Target, a bacterial polyketide cyclase: MKRIGLLLIMVSVSMLQASETKVENVLNGYMNAWAEHNISKIDSYYNQNVIWYDLPSDTTTKGKKEVTKAITDAFMAYVPDMYWVKTGDVFVSGNTITYEWTYGGTFSGLWGKTKITNKKFSIKGISTTTVDENGKIIAQKDYYDLYGFQTQLGL

Starting binder, a 120-residue nanobody: QVQLQESGGGLVQAGGSLRLSCAASGSISGMAQLGWYRQAPGKQRELVAAIFSGDHIVYANSVKGRFTISRDNAANTVYLQMNSLKPEDTAVYYCNVQERKSVTRRTSYWGQGTQVTVSS

Structure prediction before any mutation:
């Protein structure tokens, strides 16, 4: 009883530390792949059934293929010099990490029907990233300063 | 095709300062990103500071106000001034330079790293 109880306590503490380190390492690797503009590496972080929620538009993109296409077609195509980096506080709860960030670059593309050319921007936001038991991202939820974004784009 | 060599690491007491240098074998003036990353044991590399296209500079929250990234294009050198060092800053620091190849591809060049150890 005494030996079994001590072993269970040690195992539980070890599993908590491994889980928190695992989700932080996943996020850091994921954001490093973004920093390199490496689409194949970014894609490798996703669960097949990943969701991406965007609060400002209230839209959800479902599926690894659809999320990766959005990255290529919008984020990197319209903002080829984009950067996305952690710049604030980080909180971990189980397999979910919440983190503040900065996203910026030079926007050239369409915002709805409006053509935007060569507009620099830098905006702040917060996201949650949730991983599955295999360390694949199953949910990415983004919350950011849409008013600041539109203002910097001249909208 | 760019080689990077870091220097300036070492052992320093908490509250002290170090200046890291990264000498590049070629021009850095056209690069998409110039940056410093660090890696503590058991962790992935994390961004410390970067200069992006258009001279946007970003710092990790943990170093903001204490660290300063800069560049000297004539010397093909990137710097990291580290002030008010804390034991939590202990890591191997890597210089990173990224060359844009296309919209969805960059080539990253990395130095071999320099150890920074901050004693309490």

The site spanned a helical stretch of the target (Asn25, Asn32, Ala35, Glu36), a strand bearing Tyr83 and Val85, and nearby loops. The binder's CDR2 residues Phe52, His56 and Val58 lay against Tyr83, while CDR3 reached Ala35, Glu36, His37 and their surroundings. Its framework touched both helix and strand. Numbering is sequential along each chain and follows no antibody scheme. All structures and effects on binding were computed, not measured.

## Step 1: Thr104Gln

Thr104Gln was predicted to be detrimental to binding relative to the template (the best design so far, here the starting binder). Thr104, in CDR3, had rested against target Ile39 and Thr72. The variant could not be placed with confidence, perhaps because the longer, more flexible glutamine fitted that spot poorly.

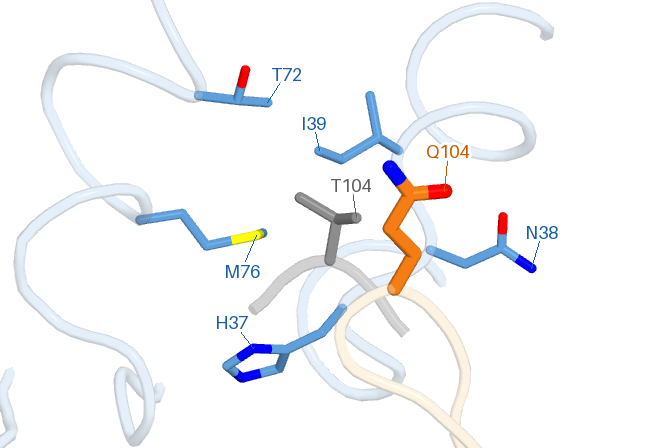
Thr104Gln near target Ile39, Thr72 and Met76, with the old side chain in gray, the new one in orange and target residues in blue. Dashes in these pictures mark polar contacts in a single prediction; the discussion ignores those that don't recur across predictions.

## Step 2: Phe52Arg

In the case of Phe52Arg, modelled binding suffered. Phe52 had packed against target Tyr83, and no reliable pose emerged with arginine. A flexible, charged side chain was probably a poor substitute for a ring on this aromatic and aliphatic strand surface.

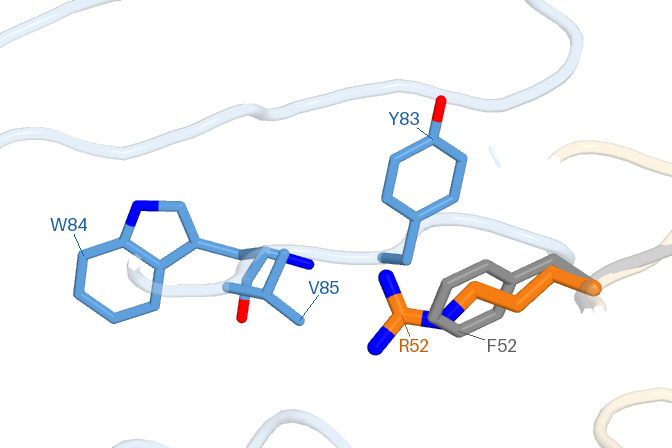
Phe52Arg, laid onto the template's pose, beside target Tyr83, Trp84 and Val85.

## Step 3: Phe52Glu and His56Asp

The prediction was that Phe52Glu with His56Asp weakened binding. Both original rings had leaned on target Tyr83, and the variant's placement was uncertain. Two carboxylates would offer less packing surface and be costly to bury, although their separate effects were not resolved.

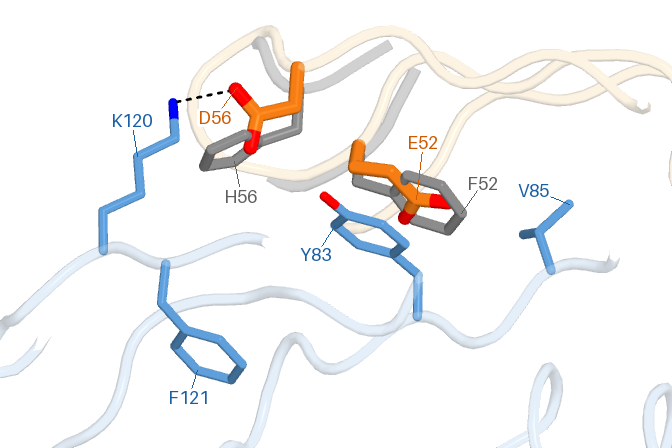
Phe52Glu and His56Asp with target Tyr83, Val85, Lys120 and Phe121.

## Step 4: Gln98Leu and Ser108Thr

For predicted binding, Gln98Leu with Ser108Thr was highly beneficial, and the variant became the template. Gln98 had hydrogen-bonded to the backbone of target Ala35, whereas leucine packed against that residue, a plausible nonpolar match for its methyl group. Binder position 108 only grazed target Glu36 before and after.

The pose also shifted. Binder Gln44 gained packing with target Glu24, as did Phe52 with Val85, and the Gly54 backbone formed a hydrogen bond to target Lys120. Binder Arg45, Val58 and Val103 lost their respective contacts with Asn32, Val85 and Met76. The gain could not be assigned to either edit alone.

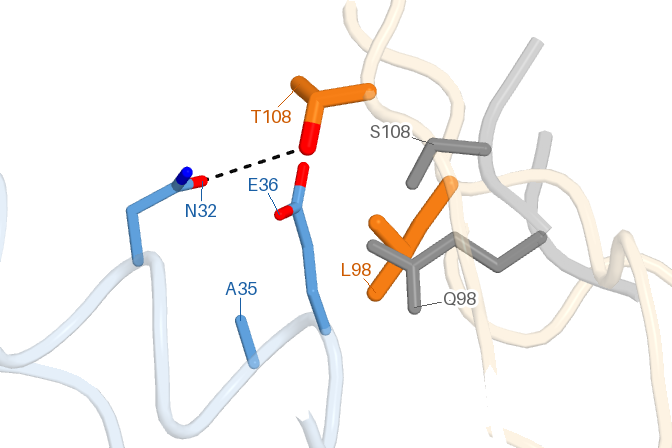
Gln98Leu and Ser108Thr with target Asn32, Ala35 and Glu36.

## Step 5: Thr107Lys

With Thr107Lys in place, computed binding was stronger than for the template, and the edit was carried forward. Old and new residues at this CDR3 position made only marginal contact with target Glu36, so their contacts did not explain the gain. Attraction between lysine and the acidic side chain may have contributed.

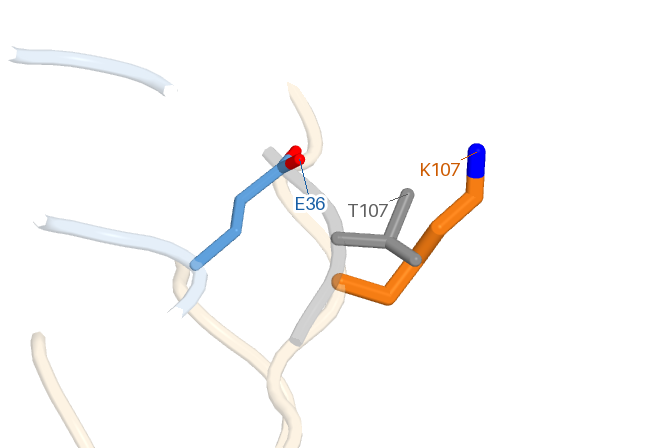
Thr107Lys beside target Glu36.

## Step 6: Leu98Gln and Thr108Ser

On reversion by Leu98Gln and Thr108Ser, predicted binding went down sharply. In the template, Leu98 lay against target Ala35, and Thr108 now packed against Glu36 and hydrogen-bonded to it through both backbone and side chain. The revertant had no dependable pose, suggesting that Lys107 could not stand in for the pair.

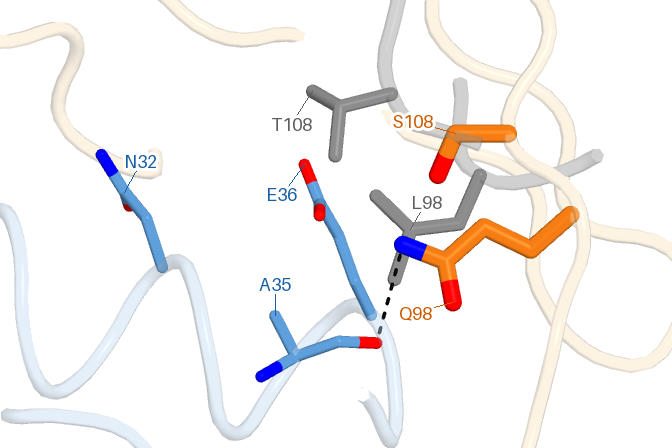
Leu98Gln and Thr108Ser with target Asn32, Ala35 and Glu36.

## Step 7: Arg106Lys

Relative to the template, Arg106Lys was expected to be highly detrimental to binding. Arg106 had packed against target Glu36 and His37, paired backbones with Glu36, and hydrogen-bonded to His37 and the Pro80 backbone. The variant could not be positioned reliably. Since lysine kept the charge, the branched guanidinium group, able to bridge several acceptors, was probably what mattered.

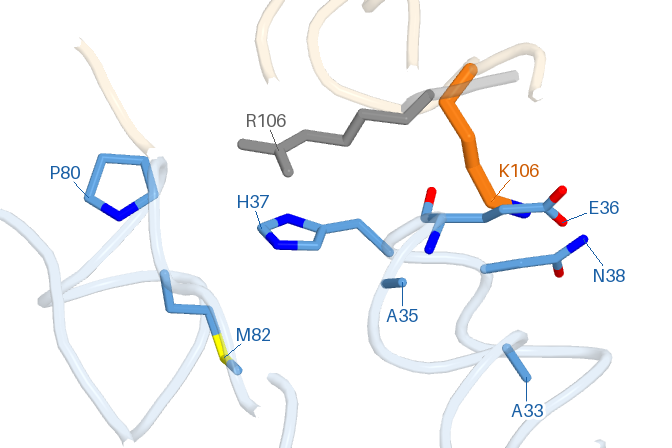
Arg106Lys, laid onto the template's pose, among target Glu36, His37, Pro80 and Met82.

## Step 8: Thr104Gly

As for Thr104Gly, modelled binding suffered greatly. In this template Thr104 only brushed target Glu36 and His37, too little to account for the loss, and the variant's pose was unresolved. Glycine may have loosened the loop that presented binder Arg106.

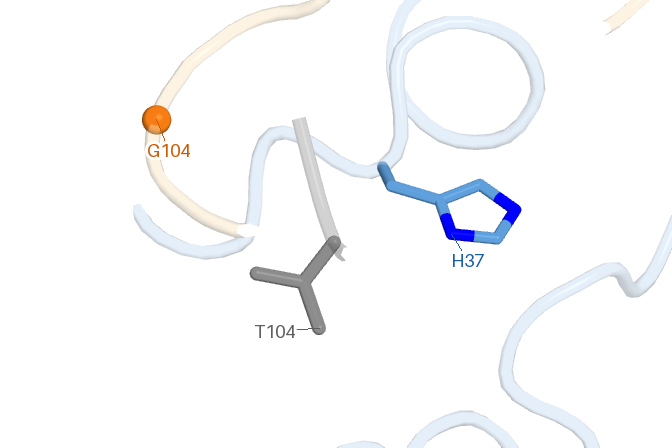
Thr104Gly, laid onto the template's pose, near target His37.

## Step 9: His56Trp and Thr104Gln

The calculation suggested that His56Trp with Thr104Gln greatly weakened binding. His56 had sat against target Tyr83 and Lys120, while Thr104 was peripheral. No convincing complex was obtained. Tryptophan may have been too bulky, but Thr104Gln had already been unfavorable in the starting binder, so either edit could have been responsible.

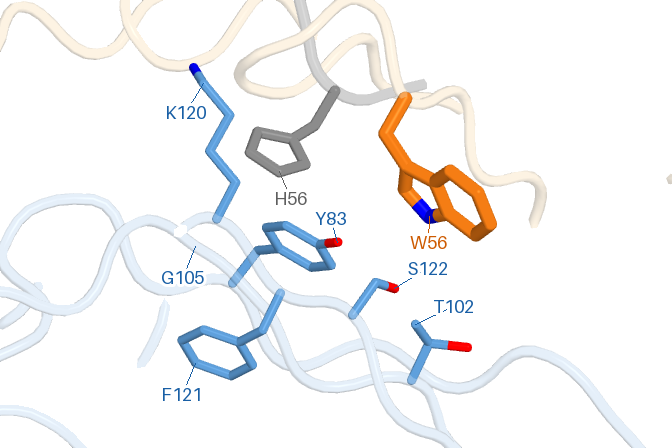
His56Trp among target Tyr83, Thr102, Lys120 and Phe121.

## Step 10: Gly54Leu

For computed binding, Gly54Leu was strongly detrimental. The backbone hydrogen bond from Gly54 to target Lys120 disappeared, the pose shifted, and leucine merely skimmed Asp81, Thr106 and Lys120. A hydrophobic side chain apparently had little to offer this polar patch.

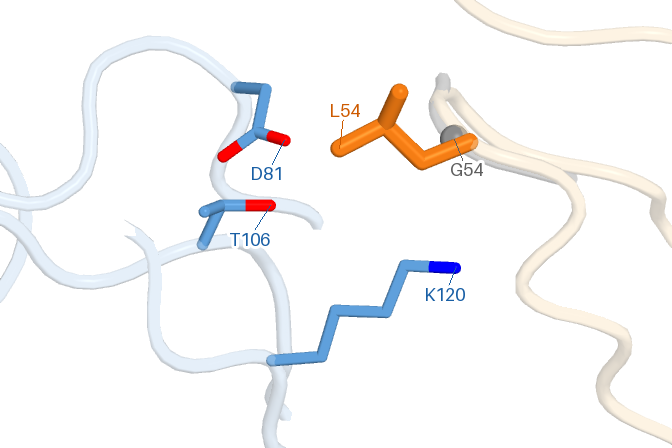
Gly54Leu with target Asp81, Thr106 and Lys120.

## Step 11: Leu98Gly and Lys107Ser

With Leu98Gly and Lys107Ser in place, predicted binding was far weaker than for the template. The edits removed both the side chain that covered target Ala35 and a positive charge near Glu36. Either loss could have mattered, and no trustworthy pose was available to distinguish them.

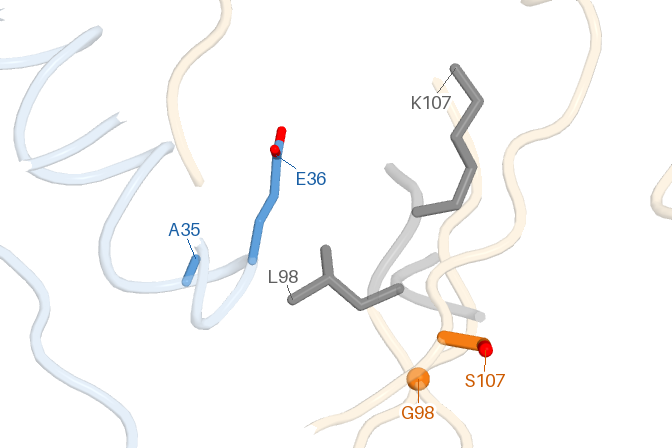
Leu98Gly and Lys107Ser beside target Ala35 and Glu36.

## Step 12: Met31Pro and Thr108Ser

After Met31Pro and Thr108Ser, modelled binding fell steeply. Met31, in CDR1, had made no consistent target contact, whereas Thr108 had engaged target Glu36. The variant's position was undetermined. Proline might have distorted CDR1, or serine, which keeps the hydroxyl but lacks the methyl group, might have held Glu36 less well.

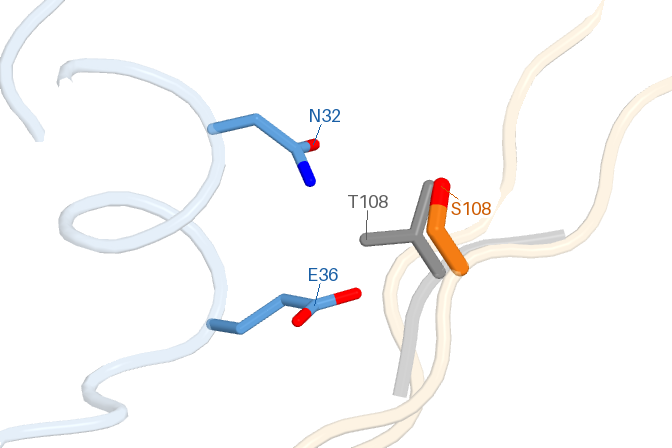
Thr108Ser, laid onto the template's pose, with target Asn32 and Glu36.

## Step 13: Val58Leu and Thr108Asp

Val58Leu with Thr108Asp was predicted to be very detrimental to binding relative to the template. Val58 had contacted target Tyr83 and Thr102, and Thr108 had hydrogen-bonded to Glu36. The variant yielded no clear pose. Repulsion between aspartate and Glu36 was a plausible cause, though a poor fit of the larger leucine could not be excluded.

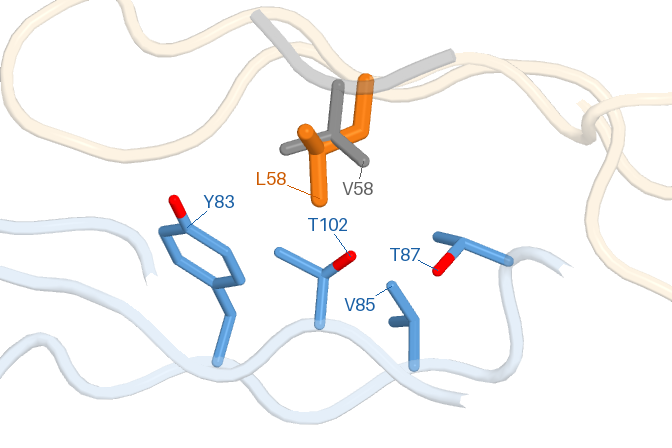
Val58Leu among target Tyr83, Val85, Thr87 and Thr102.

## Step 14: Gly54Asn

In the case of Gly54Asn, computed binding improved, and the edit joined the template. Asparagine retained the backbone hydrogen bond to target Lys120 and added hydrogen bonds to Thr106 and the Gly105 backbone. Binder His56 also gained packing against target Phe121. The contrast with the similarly sized leucine suggested that this patch accepted a side chain able to satisfy its polar groups.

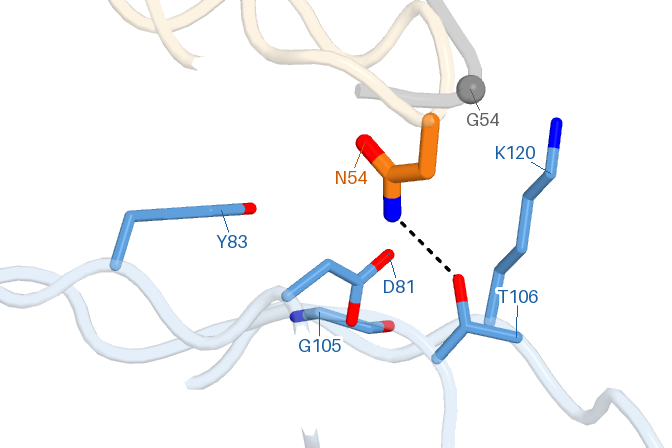
Gly54Asn with target Gly105, Thr106 and Lys120.

## Step 15: Leu98Pro and Arg106Asn

The prediction was that Leu98Pro with Arg106Asn severely weakened binding. Leu98 had covered target Ala35, and Arg106 had linked Glu36, His37 and Pro80. The variant could not be confidently placed. Asparagine was probably too short to span those partners, and proline may have disturbed the base of CDR3, but neither edit was tested alone.

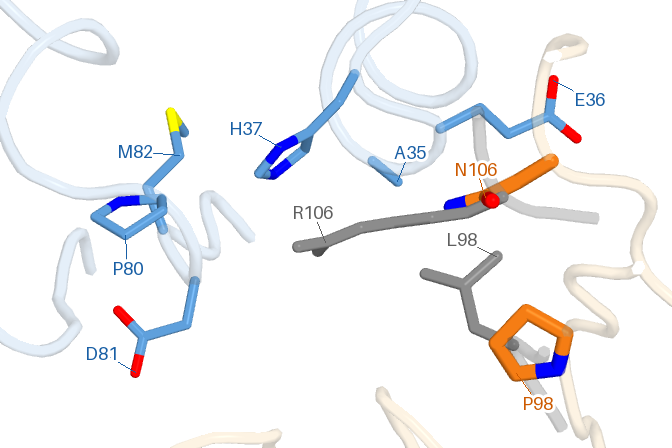
Leu98Pro and Arg106Asn, laid onto the template's pose, with target Ala35, Glu36, His37 and Pro80.

## Step 16: Ser53Lys

For modelled binding, Ser53Lys was detrimental. Ser53 had lightly touched target Asp81, and lysine formed no persistent target contact despite its complementary charge. So small a change in contacts left the decline largely unexplained.

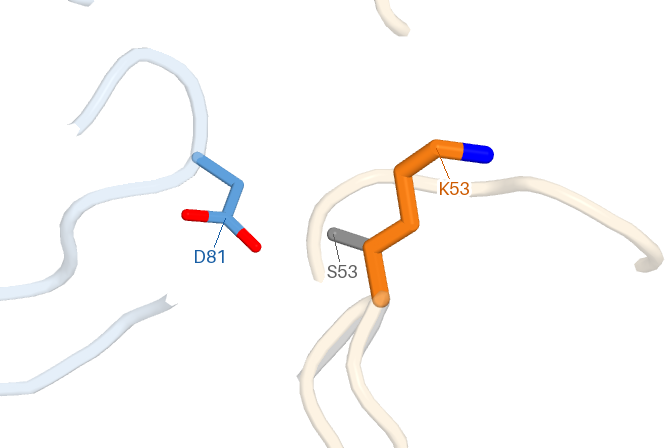
Ser53Lys near target Asp81.

## Step 17: Phe52Tyr

With Phe52Tyr in place, predicted binding was much weaker than for the template. Phenylalanine had packed against target Tyr83 and Val85, whereas tyrosine kept only Tyr83. Binder Thr108 also lost its hydrogen bonds to target Asn32 and Glu36. The added hydroxyl may have displaced the ring from a nonpolar contact, with effects reaching CDR3.

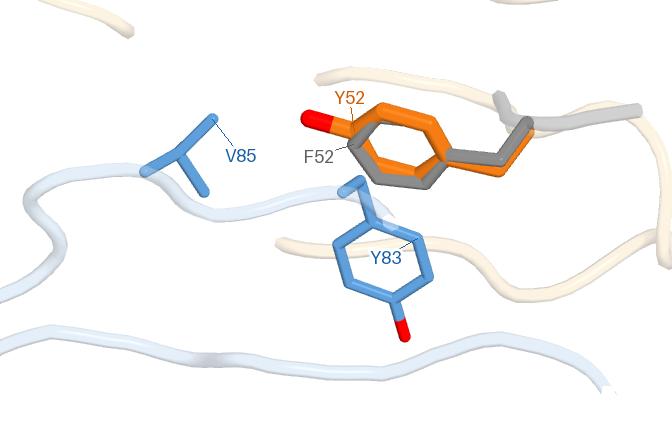
Phe52Tyr beside target Tyr83 and Val85.

## The resulting design

The best design arose at step 14 and carried Gly54Asn, Gln98Leu, Thr107Lys and Ser108Thr. It was predicted to bind far better than the starting binder, and its interface was modelled with confidence.

Final sequence: QVQLQESGGGLVQAGGSLRLSCAASGSISGMAQLGWYRQAPGKQRELVAAIFSNDHIVYANSVKGRFTISRDNAANTVYLQMNSLKPEDTAVYYCNVLERKSVTRRKTYWGQGTQVTVSS

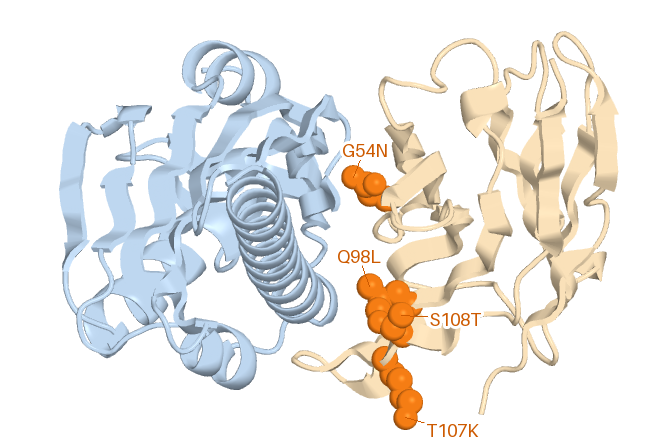
The final complex, with the target in pale blue, the binder in pale orange and side chains that differ from the start as orange spheres.

## What the target asked of a binder

Around the target's strands, the predictions favored phenylalanine at binder position 52 against Tyr83 and Val85, flanked by the binder's original His56 and Val58. At position 54 they favored a compact hydrogen-bonding side chain, asparagine, facing target Gly105 and Thr106.

Near the helix, they favored arginine at binder position 106, bridging target Glu36, His37 and Pro80. Nonpolar Leu98 over target Ala35 and hydroxyl-bearing Thr108 toward Asn32 and Glu36 were favored as a pair, with lysine at 107. Binder framework residues Gln44, Leu47 and Asn61 added contacts but were never varied, nor was Lys64, which lay near the like charge of target Lys124.

The predictions disfavored charge or an added hydroxyl at binder position 52, lysine at 53, leucine at 54, and glycine or glutamine at 104. Acid at 108 and glycine or proline at 98 fared poorly too, though only tested alongside other edits. Even conservative exchanges at the core, Arg106Lys and Phe52Tyr, carried large predicted costs.